The target is the regulator of nucleoside diphosphate kinase from Sunxiuqinia elliptica.

Target sequence: MLISTIDFDKITQQLRTIEQTYYTKFEFINMLREKLGKAQKVPPQEIPSDVVTMNSVVQLKQVNTTTVLNMKLVYPEWENIREHKLSIFSALGIAVFLSRIGDEVTYSTWKKDNQIKILDIPFQPEANGHFTVKTA

Starting binder sequence: MNYEEKFGFKNAEKVDIKYDGDDVTVYYERIKNEDGEEIYKAVAFVEGDAFLFYFSAEDDDVEEYAKEYFKLQDL

Co-folded model of the target and the binder:
């Protein structure tokens, strides 16, 4: 599992801010910290084009359904589900982060267990020469 | 209990909603993003979990937005 140094640094900074601001447990923090701890850090130029990165547009579906969703994976303050922009600090956001095209991913919410498939990445910043922390 | 301090809010508003048989409490507050635009910061509390999310200050139905947010998490 590979993460760009740009994404690692920004996400780590944001997590520190969340922990200092909120005196409550967010379950997604544990899931995200586990991914960050396991991922190998590489320059953004070395990220494969089939990896879900920050500011990627991802096409996915729930397994055993035909409904397809396109979403952009964004930093929290850019979240807007009306515009199909979903924060990295969410159950679905963490599930897709660093996944690859063709992966089937499981994750849980308080309501249910979910299984999704990553179908495509219509836009990945790194594949398009965008190597900055700025959201699109 | 000091919920505002616990969630990092200064002057949070509160709404209690029922979502698919669960009681959900949402605290929300108007803030400015990095570009100086006003947005809402929200924390939803349900079943001992907390969910952080953001939405446009132009959304006027926080309950509807929160329900759509939860539905999105479970596709």
């Amino acid at each position: 599992m590979l993460i760009s140094t740009i994404d690692f640094d920004k996400i780590t900074q944001q997590l520190r801010t969340i922990e200092q601001t909120y005196y409550t447990k967010f379950e997604f923090i544990n899931m995200l910290r586990e991914k960050l701890g396991k991922a190998q850090k590489v320059p953004p130029q070395e990220i494969p084009s089939d990896v879900v990165t920050m500011n990627s547009v991802v096409q996915l579906k729930q397994v055993n359904t035909t409904t397809v969703l396109n979403m952009k994976l964004v930093y929290p303050e850019w979240e807007n589900i009306r515009e199909h922009k979903l924060s990295i600090f969410s159950a679905l956001g963490i599930a897709v982060f660093l996944s690859r095209i063709g992966d089937e991913v499981t994750y849980s919410t308080w309501k249910k267990d979910n299984q999704i498939k990553i179908l495509d990445i219509p836009f990945q910043p790194e594949a398009n020469g965008h190597f900055t922390v700025k959201t699109a | 209990m000091n919920y505002e301090e616990k969630f990092g809010f200064k002057n949070a508003e509160k709404v209690d909603i029922k979502y698919d048989g669960d009681d959900v409490t949402v605290y929300y507050e108007r803030i400015k993003n990095e570009d100086g635009e006003e947005i809402y910061k929200a924390v939803a509390f349900v079943e001992g979990d907390a969910f952080l999310f953001y939405f446009s200050a132009e959304d006027d139905d926080v309950e509807e937005y929160a329900k759509e947010y939860f539905k999105l998490q479970d596709l």

All structures here are predicted, and every effect comes from comparing computed interfaces rather than from measurement.

Problem: What does the binder substitution Asp74→Asn do in the C-terminal loop?

Solution: The variant ranks higher than the starting design and becomes the reference, on which later variants are built and judged. Asn74 keeps the hydrogen bond to target Thr109 and loses the one to Asn114, while binder Leu75 takes over a backbone bond to target Lys112. A neutral polar group may suit this site better than an acid.

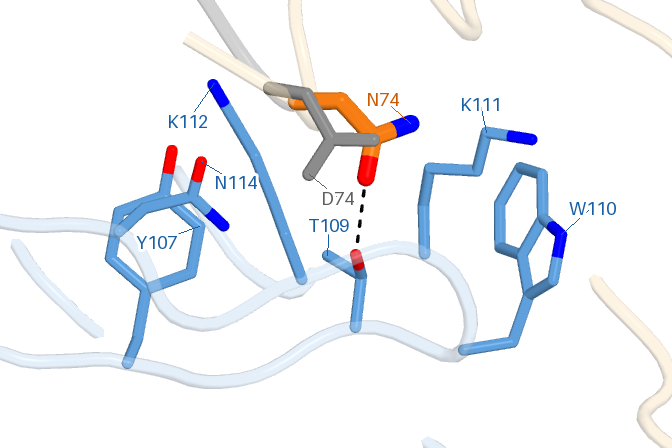
Asp74→Asn near target Thr109, Lys112 and Asn114, with the old side chain gray, the new one orange and target residues blue. Each close-up shows one of several predicted models, with close polar atoms joined by dashes; some don't hold up in repeat predictions, and the text doesn't count them.

Problem: How does Asp22→Phe in strand 2 fare?

Solution: It ranks lower than the reference. Phenylalanine rests against target Trp110 and Lys111, but that apparently does not repay the loss of aspartate's hydrogen bond to the first and salt bridge to the second.

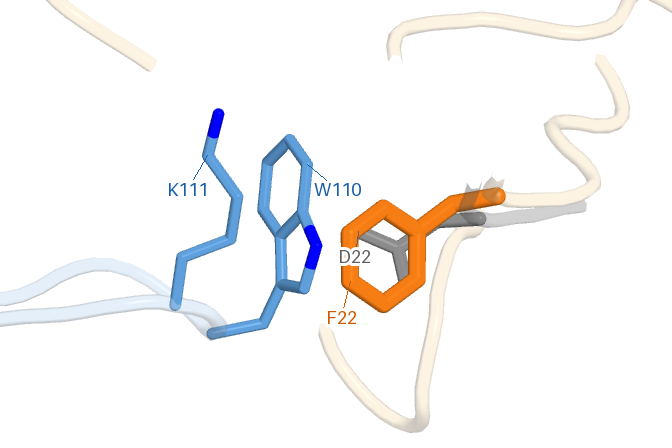
Asp22→Phe beside target Trp110 and Lys111.

Problem: What follows from pairing Lys6→Thr in helix 1 with Asp20→Tyr in a loop?

Solution: The variant is predicted to bind far more weakly. Position 6 trades a backbone hydrogen bond with target Tyr23 for contact with Tyr22, and position 20 loses its salt bridge to target Lys111. Either loss could contribute.

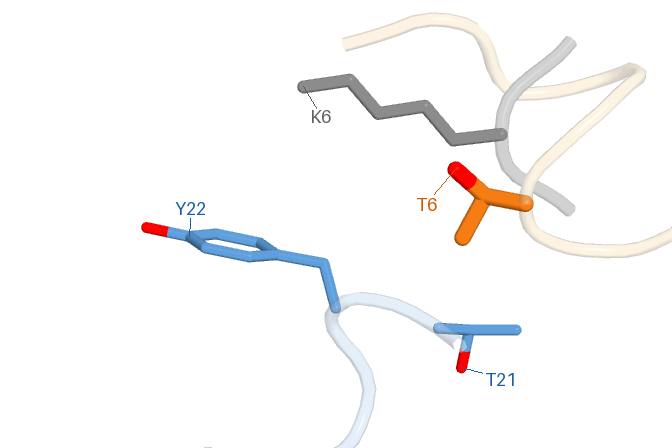
Lys6→Thr near target Thr21 and Tyr22, with the old binder overlaid on the new pose.

Problem: What about Phe51→Leu in strand 4 with Leu72→Met in helix 2?

Solution: The pair underperforms in silico. Position 51 stays on target Trp110 but moves from Glu27 to Phe28, while position 72 stays on target Ile81 but moves from Leu92 to Leu69. Both remain hydrophobic, which suggests that shape matters too.

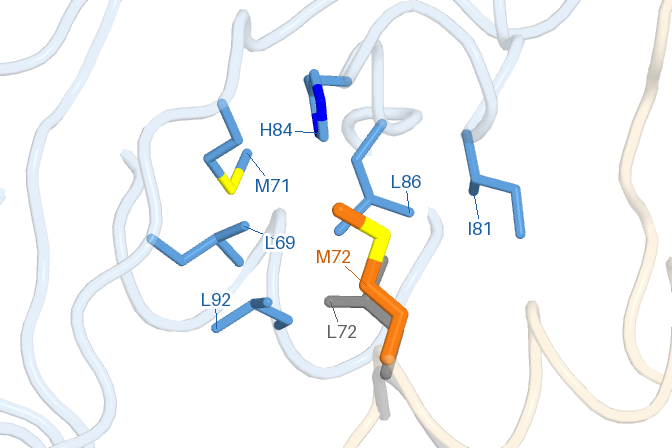
Leu72→Met among target Leu69, Ile81 and Leu92.

Problem: How do Asp20→Glu, Glu64→Asp and Asn74→Leu act together?

Solution: They rank worse. Asp64, in helix 2, gains a salt bridge to target Arg82, but the longer Glu20 loses the one to target Lys111 despite keeping its charge. Leu74 touches target Thr109 without the former hydrogen bond. The polar losses may outweigh the gain.

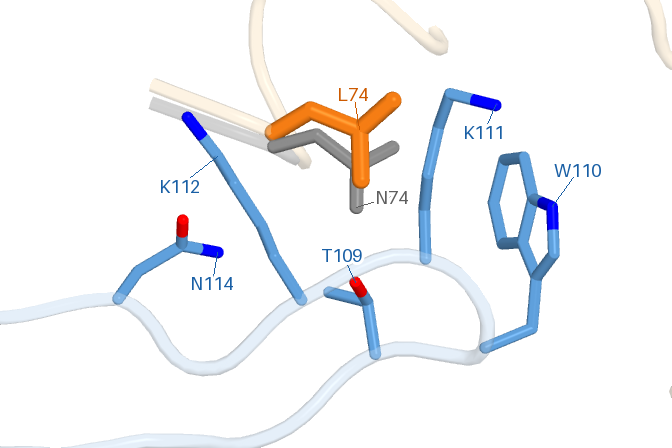
Asn74→Leu near target Thr109, Trp110 and Lys111.

Problem: What if Asn74→Leu comes with Leu52→Asn and Asp61→Gly instead?

Solution: A much weaker binder is expected. Position 52, in strand 4, leaves target Phe26 and Phe28, plausibly because an amide suits those rings poorly. Loop position 61 loses its salt bridge to target Arg82. The whole binder also shifts, with Leu74 now against target Gln62 and Ile116, so the cause is hard to assign.

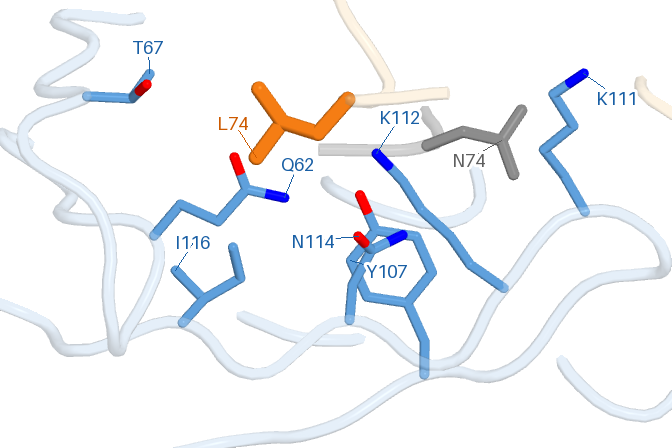
Asn74→Leu near target Gln62, Lys112 and Ile116.

Problem: What does Asn74→Ala do alone?

Solution: It ranks lower. Alanine touches target Asn114 but loses the hydrogen bond to Thr109, and binder Leu75 loses its backbone bond to target Lys112. Asparagine therefore seems to offer more than the absence of charge, probably through its amide.

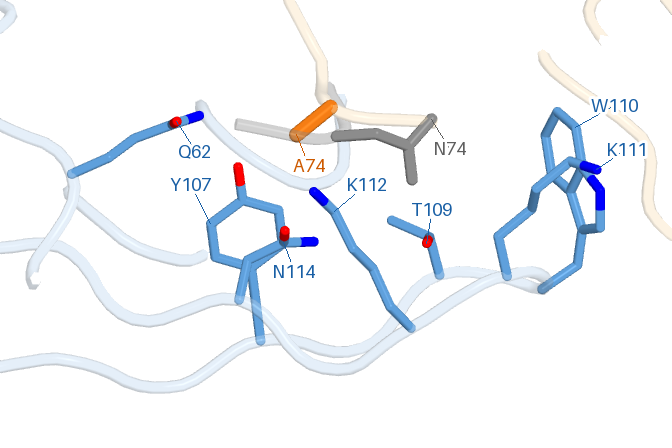
Asn74→Ala near target Thr109 and Asn114.

Problem: How does Tyr65→Asp in helix 2 compare?

Solution: It ranks far worse. Tyrosine lies against target Ile81 and Arg82 and hydrogen-bonds to the Ile81 backbone, whereas aspartate offers only a salt bridge to Arg82. A charge pair appears to be a poor replacement for a ring that both covers surface and carries a hydroxyl.

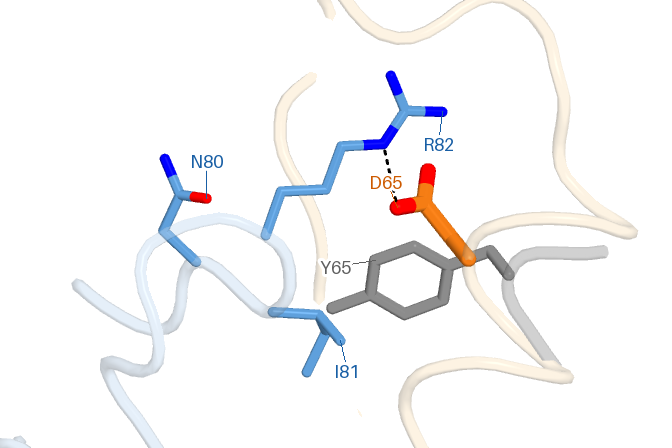
Tyr65→Asp beside target Ile81 and Arg82.

Problem: What comes of adding one carbon in strand 3, with Val46→Ile?

Solution: The variant is predicted to bind more weakly. Both side chains touch target Trp110, so the local contact does not explain this. Elsewhere, hydrogen bonds to target Tyr22 and Tyr23 disappear.

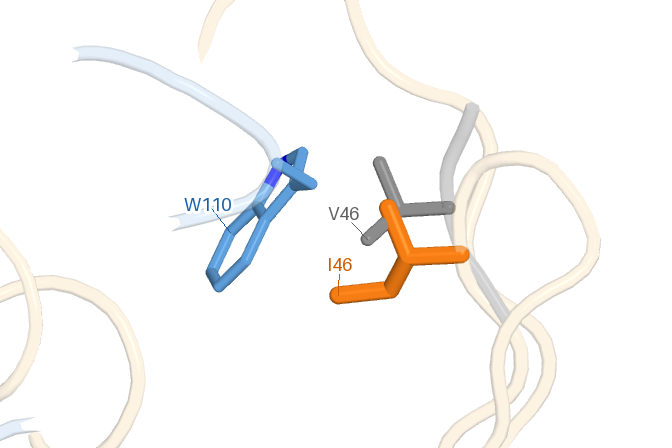
Val46→Ile against target Trp110.

Problem: Where does Leu52→Ala with Asp59→Asn rank?

Solution: It ranks below the reference. Ala52 keeps target Phe26 and reaches Tyr22 but loses Phe28, and neutralizing loop position 59 removes a salt bridge to target Arg82. Reduced hydrophobic burial and the lost charge pair are both plausible causes.

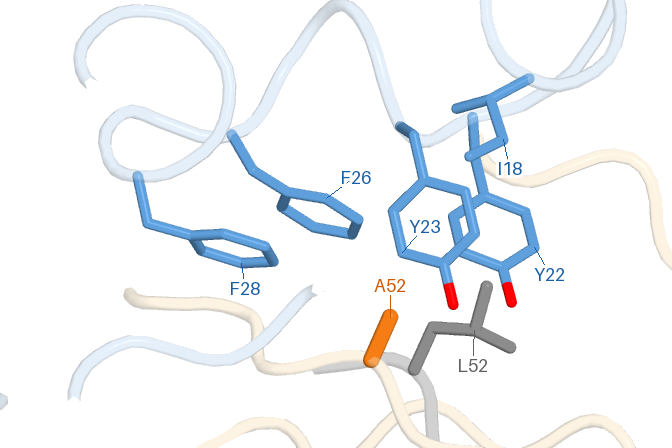
Leu52→Ala among target Tyr22, Phe26 and Phe28.

Problem: What happens when helix 2 takes Glu64→Tyr, Tyr69→Asp and Leu72→Ala?

Solution: The variant ranks far lower, and its placement on the target is too uncertain to interpret. In the reference, Glu64 only grazes target Arg82, while Tyr69 and Leu72 both cover target Ile81. Stripping that hydrophobic cover may be responsible.

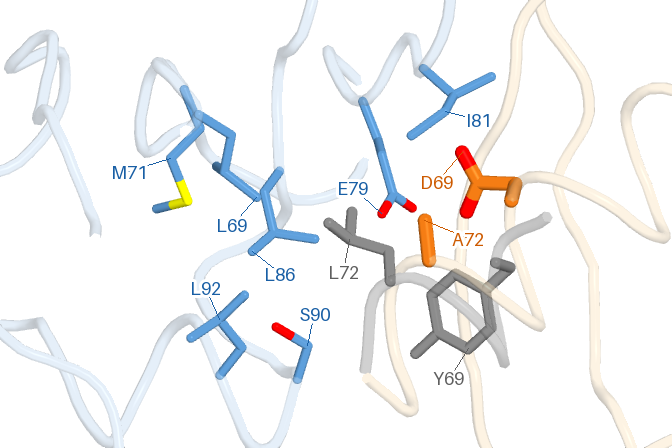
Tyr69→Asp and Leu72→Ala with target Ile81 and Leu92.

Problem: How does the combination of Lys6→Tyr, Asp20→Arg and Glu68→Asp perform?

Solution: It underperforms badly in silico. Tyr6 leans on target Tyr23 and Thr24 but lacks the old backbone hydrogen bond, while Asp68 preserves the salt bridge to target Arg82. Arg20 puts a positive charge where an acid paired with target Lys111, a likely cost, though it is not isolated.

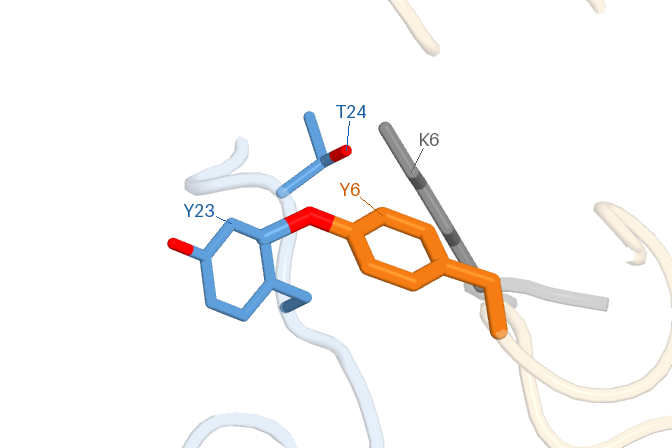
Lys6→Tyr beside target Tyr23 and Thr24.

Problem: What is the effect of Asp35→Ala, Lys41→Arg and Asp49→Lys?

Solution: This variant is predicted to bind more tightly and becomes the reference. Loop position 35 still touches target Trp78. Arg41, in strand 3, keeps the hydrogen bond to target Tyr22 and adds packing against it. In strand 4, Asp49 sits near the like charge of target Glu27, whereas Lys49 lies against target Glu27 and Trp110. Relief of that repulsion may help, but the three substitutions share the credit.

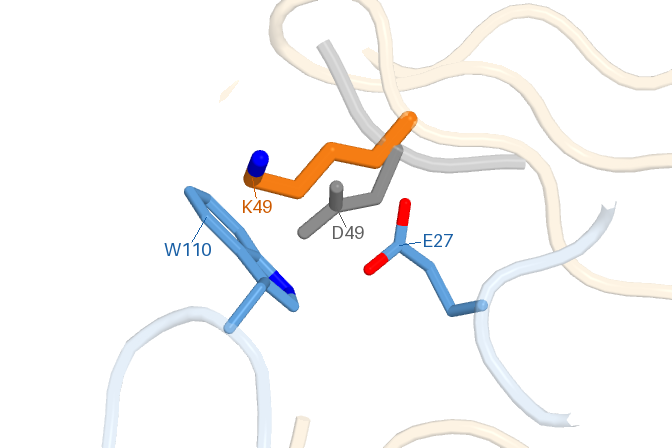
Asp49→Lys near target Glu27 and Trp110.

Problem: What do two added hydroxyls, Phe7→Tyr and Phe51→Tyr, do?

Solution: The ranking is essentially unchanged. Tyr51 adds a hydrogen bond to the backbone of target Trp110, while Tyr7, in helix 1, keeps target Thr24 but loses Tyr22. The changes may cancel, and neither is carried forward.

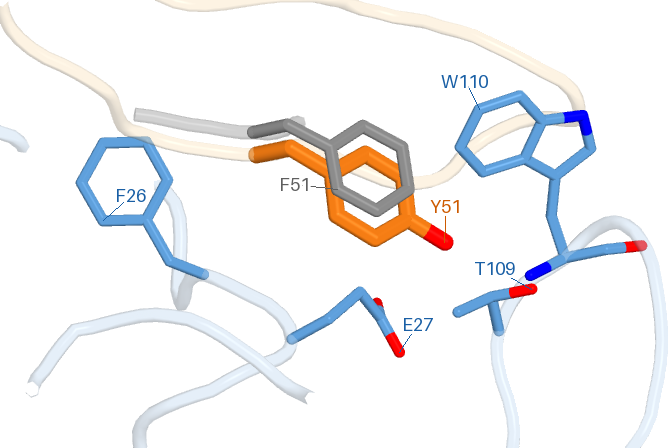
Phe51→Tyr beside target Glu27 and Trp110.

Problem: And if Phe7→Tyr is paired with Glu47→Asp?

Solution: The variant ranks about level with the reference, which stays. Tyr7 keeps its packing and adds a hydrogen bond to target Thr24, and either acid at loop position 47 touches target Trp110. A new hydrogen bond may bring little when it merely replaces one to water.

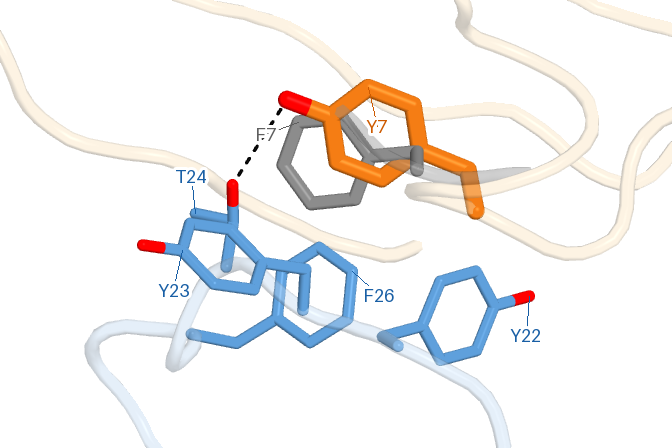
Phe7→Tyr near target Tyr22 and Thr24.

Problem: How does Ile39→Gly in strand 3 fare?

Solution: It is expected to be a weaker binder. Isoleucine rests on target Glu77, whereas glycine makes no lasting contact. Glycine also tends to destabilize strands, which could add to the cost.

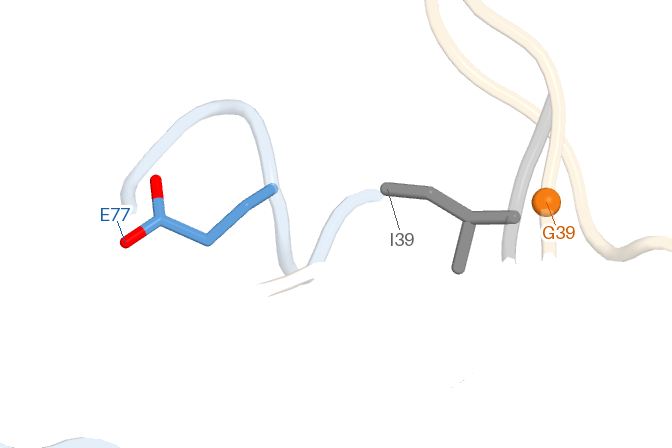
Ile39→Gly beside target Glu77.

Problem: What results from Phe7→Tyr together with Ala57→Pro?

Solution: The pair outperforms the reference in silico and is kept. Tyr7 gives up packing on target Tyr22 and Thr24 and takes over the backbone hydrogen bond to Tyr23 from binder Lys6. Binder Glu29 gains a hydrogen bond to target Tyr22. Neither residue at position 57 holds a target contact; proline may stiffen that loop, but its effect is not tested alone.

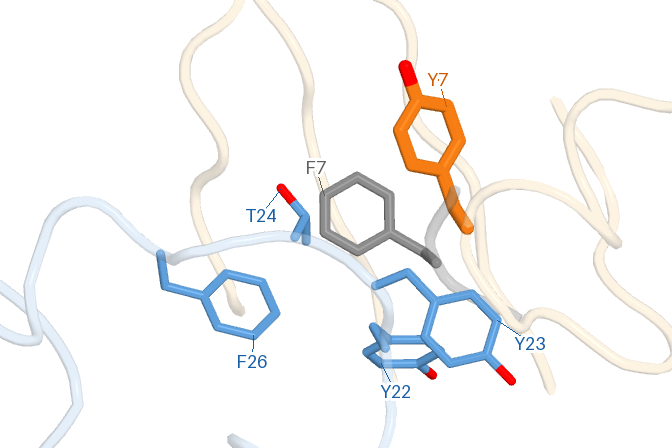
Phe7→Tyr near target Tyr22, Tyr23 and Thr24.

Problem: What do Ala50→Lys, Leu52→Trp and Leu72→Ile do together?

Solution: Predicted binding is far weaker. Lys50 keeps backbone pairing with target Glu27 but loses alanine's contacts with Thr24 and Phe26. Leu52 nestles among target Ile18, Phe26, Phe28 and Phe89, whereas tryptophan, perhaps too bulky, reaches only Tyr22 and Phe26. Ile72 loses target Ile81 and scarcely reaches Leu92. Any of these could contribute.

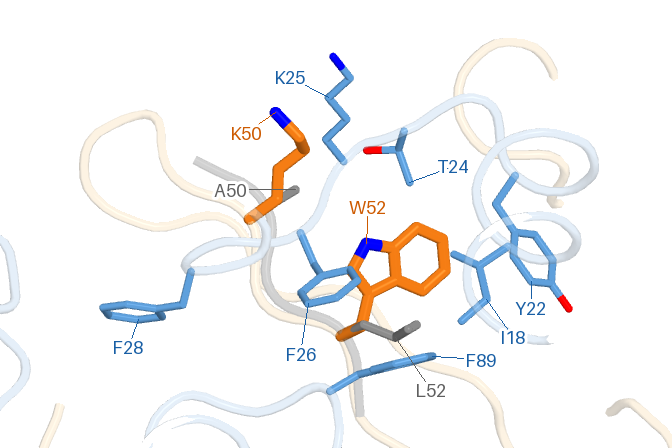
Leu52→Trp and Ala50→Lys among target Ile18, Thr24, Phe26 and Phe28.

The best design carries Phe7→Tyr, Asp35→Ala, Lys41→Arg, Asp49→Lys, Ala57→Pro and Asp74→Asn. It ranks far higher than the start, and its interface is predicted with confidence.

Final binder sequence: MNYEEKYGFKNAEKVDIKYDGDDVTVYYERIKNEAGEEIYRAVAFVEGKAFLFYFSPEDDDVEEYAKEYFKLQNL

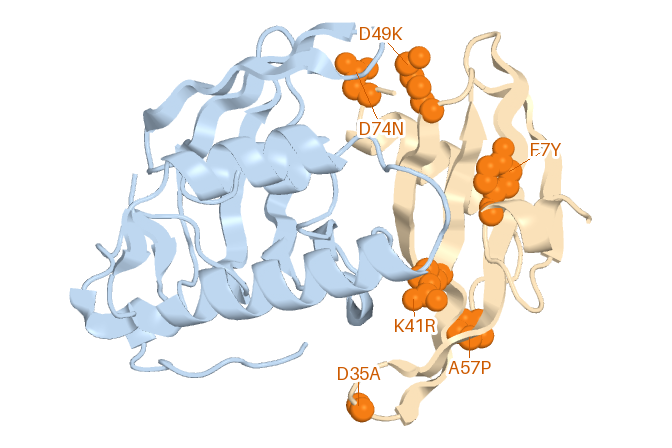
The final complex, with the target pale blue, the binder pale orange and side chains that differ from the start as orange spheres.

The predictions favor a binder that covers two hydrophobic patches with well-fitted side chains: Ala50 and Leu52 around target Phe26, and Tyr65, Tyr69 and Leu72 around target Ile81. Of these, only Tyr65 is tested alone. Single substitutions also support Val46 against target Trp110 and Ile39 against target Glu77.

Around those patches, they favor aspartates at binder positions 20 and 22 facing target Lys111, acids near target Arg82, and a neutral amide at position 74. Binder Lys49 near target Glu27, Arg41 on target Tyr22 and Ala35 are favored as a group, as are Tyr7 and Pro57. The predictions argue against trading salt bridges for aromatic rings, resizing well-packed hydrophobic residues, or replacing them with charged or polar ones.